User: The target is an HTH hxlR-type domain-containing protein from Ktedonobacterales: METGELFRKIAGSDVWSTRCPSRRLLDLIADKWTMLVIVALADGPRHYSQLKRDVSGISHKMLSQTLQRLEKQCFVTRTVYPTVPPRVEYALTALAQTLLPTLCALIEWAQTHAVEFPMLEEEAK

The starting design is a 67-residue minibinder: SRERRIKETFLAIQEGMEQFLQAIIREIEAASDEGDEEANRGLDFLRRYLDKVQESIADVREMLANL

The predicted pose of the binder on its target:
Amino acid sequence: METGELFRKIAGSDVWSTRCPSRRLLDLIADKWTMLVIVALADGPRHYSQLKRDVSGISHKMLSQTLQRLEKQCFVTRTVYPTVPPRVEYALTALAQTLLPTLCALIEWAQTHAVEFPMLEEEAK
Amino acid sequence: SRERRIKETFLAIQEGMEQFLQAIIREIEAASDEGDEEANRGLDFLRRYLDKVQESIADVREMLANL
């Protein structure tokens, strides 16, 4: 199915509803802090302090809010280790792990189709 | 550094999303009439989502430039 045909079908559906799972996912990953945290967790679990350093510039409040949202949406699991001080570890769920290949495919699609859409080939330097 | 790699990976993803959204918007605009209410609703959503994606790209590019 060609891209324009696909989106014409989607535009005629209820996908734009805030109750639609696809819309909720798109809204979730549109946030820069959400996507930066997901990328930071892509290659394995991280402690809270590691995430705070990995996503430099994020406040404690924003990181906590972002992790809470991701946990609520079943994208992240939170594990507390009874060390001194206690260590909290975050990891992508198996469900969230299935999203990563889709994101890679998007990158590959854009690279492959850049020549068909010359305006999309502008240099970023 | 790991901070840099995370931001570069983010940009690759979001720039791909930007290109995808731009292509879809063009296809819908070319194939639809001004009176197509469902297409217009879809375009409004896609344009607003594109704006958010472009803002995130600009923000993270600035962060990366300051590393």

Where does it sit?

Reply: Its two helices cover a largely nonpolar target surface that includes L26, M35, L36, V39, L106 and W109, bordered by charged residues such as K32 and D54. All structures and binding effects here are computed predictions, not measurements.

User: Is predicted binding worse or better with G42→F in the binder?

Reply: Much worse. G42, in helix 2, just grazes target W16, and the variant has no reliable pose. A ring may be hard to accommodate where glycine sits. The start remains the working design.

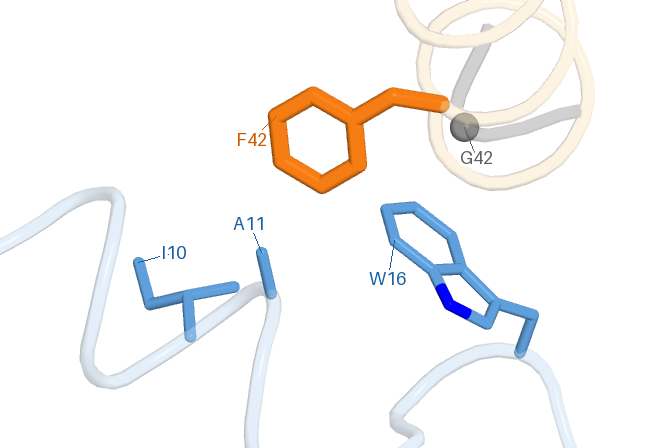
G42→F near target I10, A11 and W16, with the old side chain gray, the new one orange and target residues blue. These views use one predicted model apiece and draw its polar contacts as dashes; the text follows the consensus of the predictions, so the two can differ.

User: Does A23→G/V60→I reduce predicted affinity?

Reply: Yes, sharply. A23 in helix 1 rests on target F117, while V60 in helix 2 brushes target L36. No dependable complex emerges. Glycine removes a methyl group and may loosen the helix, but either swap could be responsible.

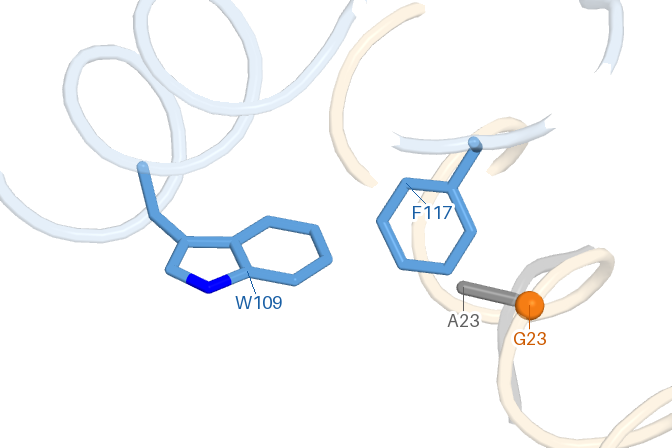
A23→G near target W109 and F117.

User: True or false: I6→F/E38→D changes predicted binding very little.

Reply: False; it deteriorates greatly. I6 in helix 1 nestles against target V39, A40 and D54, and E38 in helix 2 meets target G12. The variant's placement is uncertain; the ring might crowd its site, or aspartate fall short.

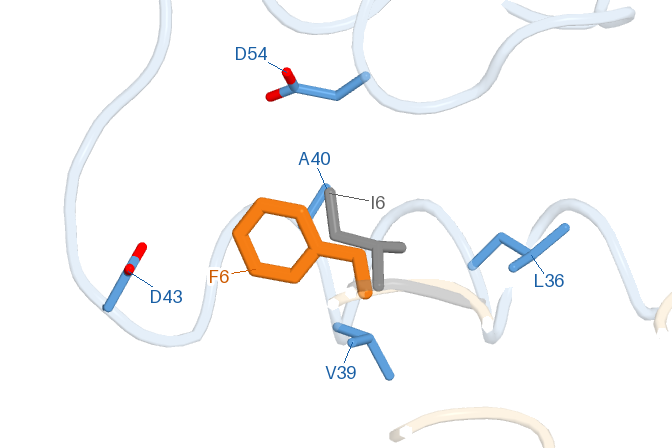
I6→F, laid onto the earlier pose, near target V39, A40 and D54.

User: Is I13→R/A23→Y expected to bind worse or better?

Reply: Far worse, with no trustworthy pose. I13 in helix 1 lies among target M35, L103 and I107, where burying a charge is probably costly. Tyrosine's bulk beside target F117 may also contribute.

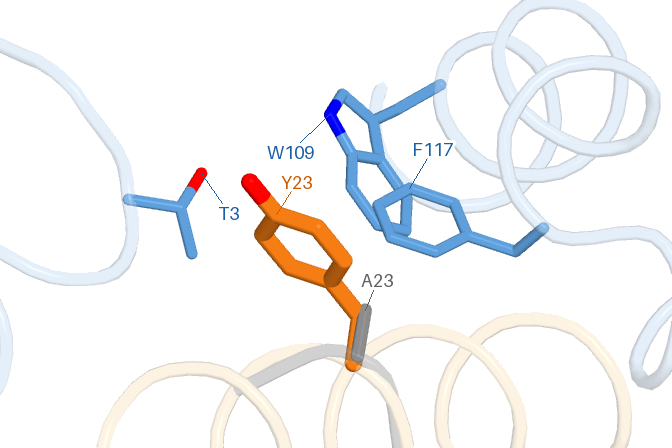
A23→Y, laid onto the earlier pose, near target W109 and F117.

User: Does M17→I/I24→N lower modelled affinity?

Reply: Yes, it does. In helix 1, position 17 trades target L106 for I29, while position 24 leaves target F7 and merely skims A11. Losing that nonpolar packing plausibly outweighs a new hydrogen bond from binder Q14 to the target's I29 backbone.

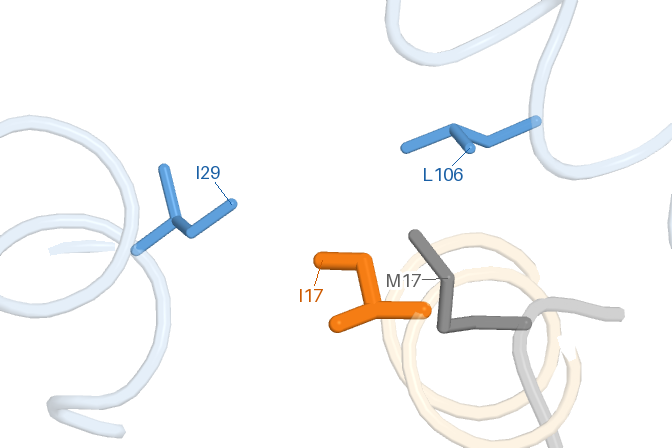
M17→I near target I29 and L106.

User: True or false: F10→E/G42→T hardly alters predicted binding.

Reply: False; it falls steeply, and no convincing pose remains. F10 in helix 1 presses on target K32, M35 and L36, a mostly greasy pocket that seems ill suited to glutamate. Threonine near target W16 may hurt too.

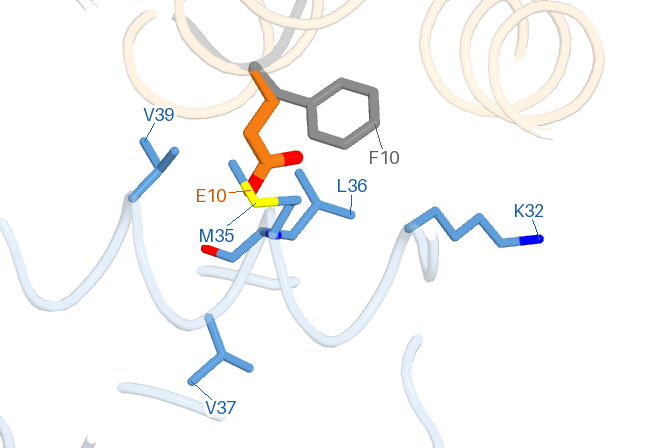
F10→E, laid onto the earlier pose, near target K32, M35 and L36.

User: Is predicted binding worse or better with I6→L/L46→Y?

Reply: Much worse. I6 fits against target V39 and A40, and L46 in helix 2 against target W16. Both swaps keep largely nonpolar side chains, so shape may matter, though without a reliable pose the cause is unclear.

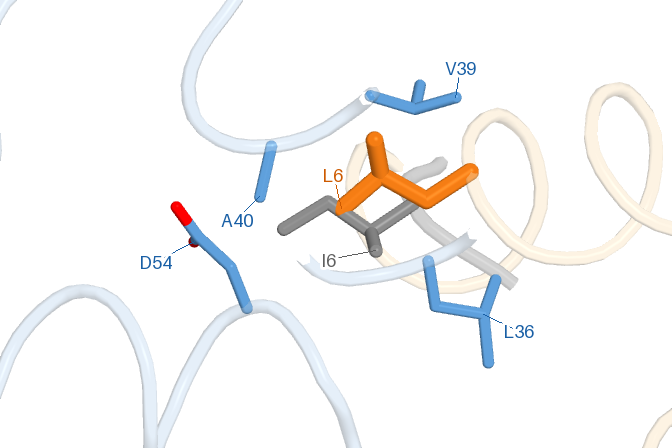
I6→L near target V39, A40 and D54.

User: Does R2→H/A12→F reduce expected affinity?

Reply: Yes, greatly, leaving the pose uncertain. R2, at the start of helix 1, forms salt bridges with target D43 and D54 and hydrogen-bonds to the A40 backbone. Histidine is shorter and mostly neutral. Phenylalanine might also crowd target I107, which A12 lightly touches.

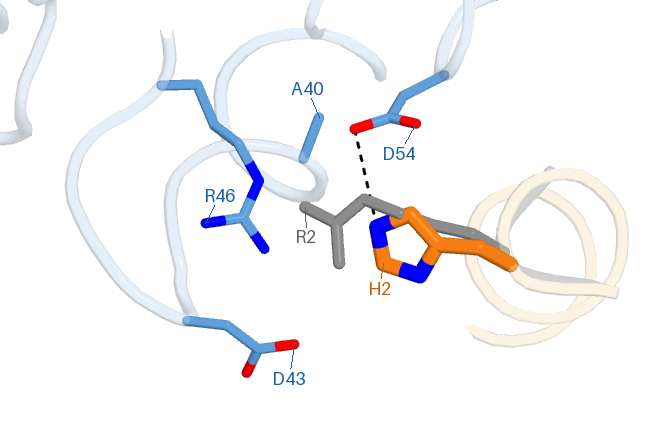
R2→H near target A40, D43 and D54.

User: True or false: E27→N leaves predicted binding about the same.

Reply: False; it deteriorates. E27 in helix 1 grazes target G4, R8 and F117; asparagine grazes T3 and F117. Binder F20 loses target F7, while binder D36 gains a salt bridge with target R8. These shifts offer no clear explanation.

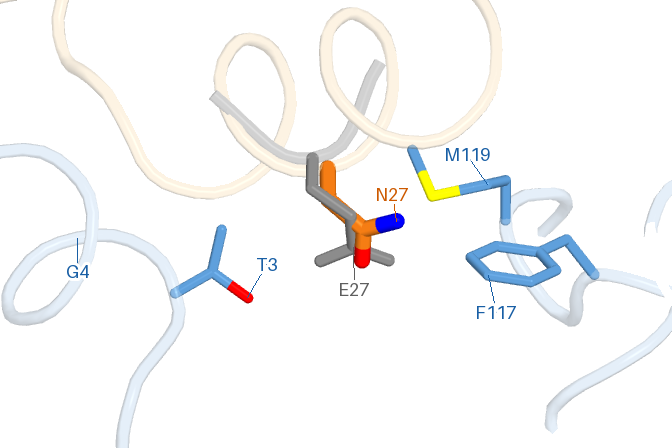
E27→N near target T3, G4 and F117.

User: Is modelled binding worse or better with Q19→L?

Reply: Better. Q19 in helix 1 only skims target W109, A110 and L120, whereas leucine settles against W109 and A114. A nonpolar side chain likely suits this patch, even though binder F20 loses target L106. The D36 salt bridge to target R8 also appears. This becomes the working design.

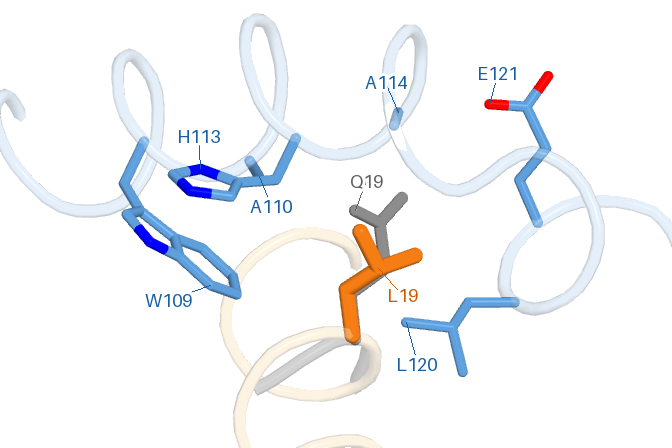
Q19→L near target W109, A110, A114 and L120.

User: With L19 in place, does G42→F reduce predicted affinity?

Reply: Yes. Glycine brushes target A11 and W16, but phenylalanine finds no lasting contact, and binder E3 loses target D54. Again, bulk here seems unhelpful.

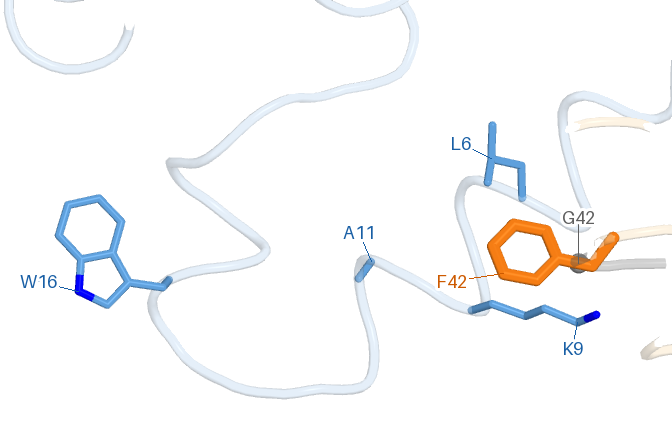
G42→F near target A11 and W16.

User: True or false: I24→L/V60→L barely affects predicted binding.

Reply: False; it drops sharply, with no dependable pose. I24 leans on target F7, and V60 lies at the edge of target L36. Leucine branches differently from both, which may disturb the fit at either site.

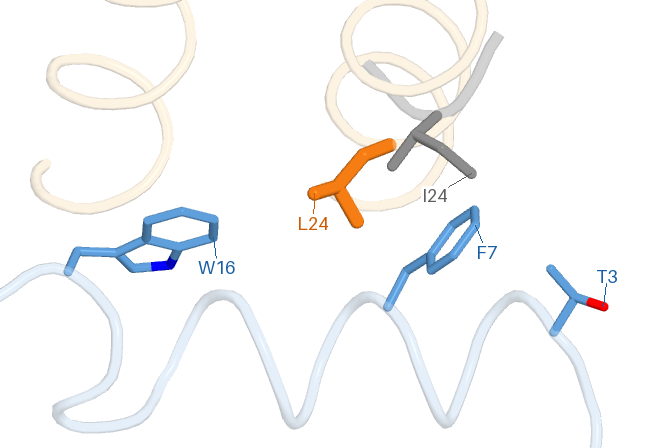
I24→L near target F7 and W16.

User: Is R2→K/D36→V expected to bind worse or better?

Reply: Worse. Lysine still touches target D54 but loses arginine's salt bridges and backbone hydrogen bond, suggesting that charge alone is insufficient. Valine in the binder's loop also gives up the salt bridge to target R8, so the blame cannot be assigned.

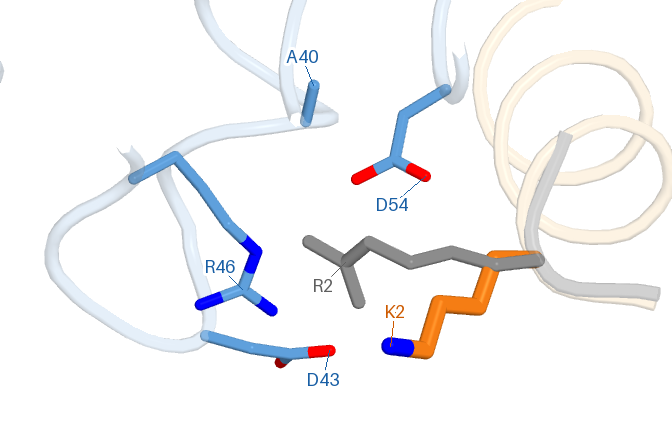
R2→K near target A40, D43 and D54.

User: Does A23→V lower predicted affinity?

Reply: Yes. In the working design, alanine just reaches target L120. Valine packs against target F117, but binder Y49 loses target A30 and shifts its hydrogen bond from the L26 backbone to D27. That distant rearrangement may offset the local gain.

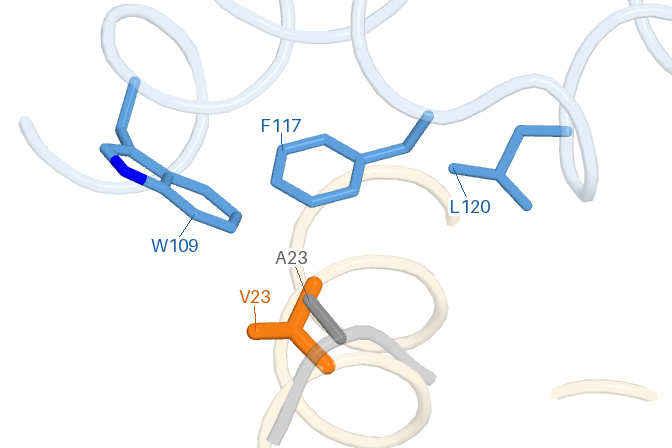
A23→V near target W109, F117 and L120.

User: True or false: G16→A/A23→V changes predicted binding very little.

Reply: False; it improves. G16 in helix 1 scarcely touches target L106, W109 and A110, while alanine sits against L106 and I107. Valine meets target F117, and binder F20 regains target L106. Since valine alone scores as a loss, alanine makes the difference here, probably by filling a gap and steadying the helix. Both swaps join the working design.

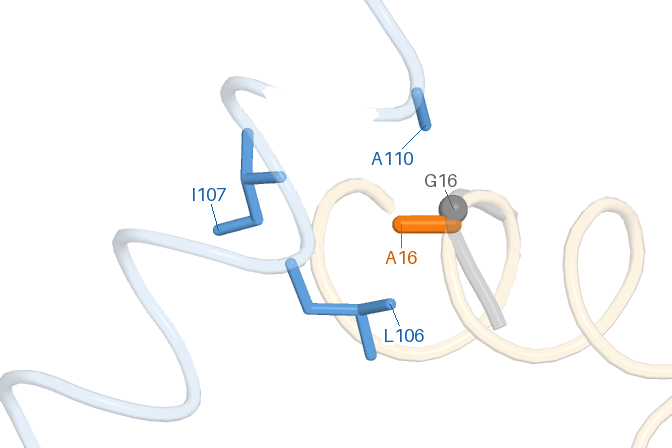
G16→A near target L106, I107 and A110.

User: Is predicted binding worse or better with R41→E/Y49→L?

Reply: Better. In helix 2, R41 only grazes target G12, whereas glutamate contacts T18 and forms a salt bridge with R23. Leucine gives up tyrosine's hydrogen bond to the target's L26 backbone but lies against L26, D27 and A30. Charge pairing and nonpolar fit may both help; neither is tested alone. Both are kept.

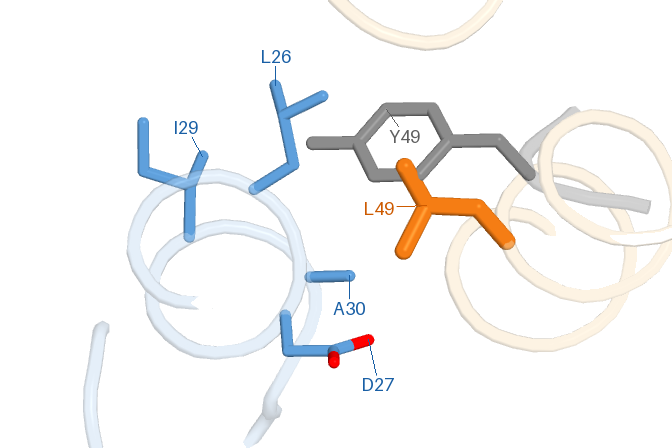
Y49→L near target L26, D27 and A30.

User: Which design is best overall?

Reply: The one carrying G16→A/Q19→L/A23→V/R41→E/Y49→L, predicted to bind far better than the start, with a confidently modelled interface: SRERRIKETFLAIQEAMELFLQVIIREIEAASDEGDEEANEGLDFLRRLLDKVQESIADVREMLANL

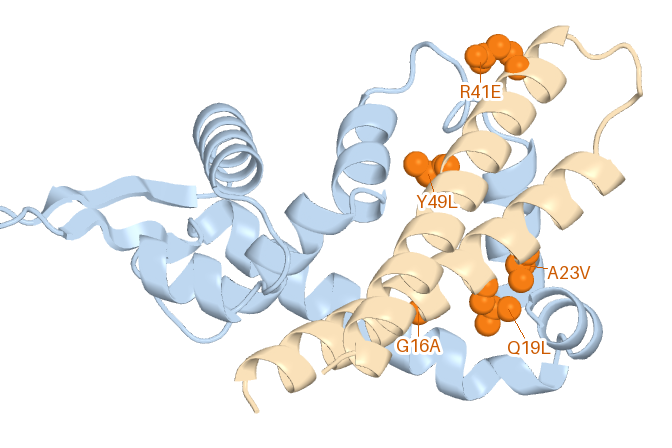
The final complex, with the target pale blue, the binder pale orange and side chains that differ from the start as orange spheres.

User: What does this target want from a binder?

Reply: The predictions favor a nonpolar face on helix 1: binder I6, F10 and I13 against target V39, L36 and M35, then M17, F20 and I24 toward target L106, W109 and F7. Leucine at 19 suits target W109 and A114, and alanine at 16 suits L106 and I107. Valine at 23 is favored only alongside that alanine.

On helix 2, they favor nonpolar F45, L46 and L49 along target L26, W16 and A30. At the edges, they favor binder R2 facing target D43 and D54, and binder E41 facing target R23.

They disfavor phenylalanine at 42 and asparagine at 27. Charges at 10 or 13, replacing R2, and reshaping I6 or I24 also look risky, although that evidence comes only from paired swaps.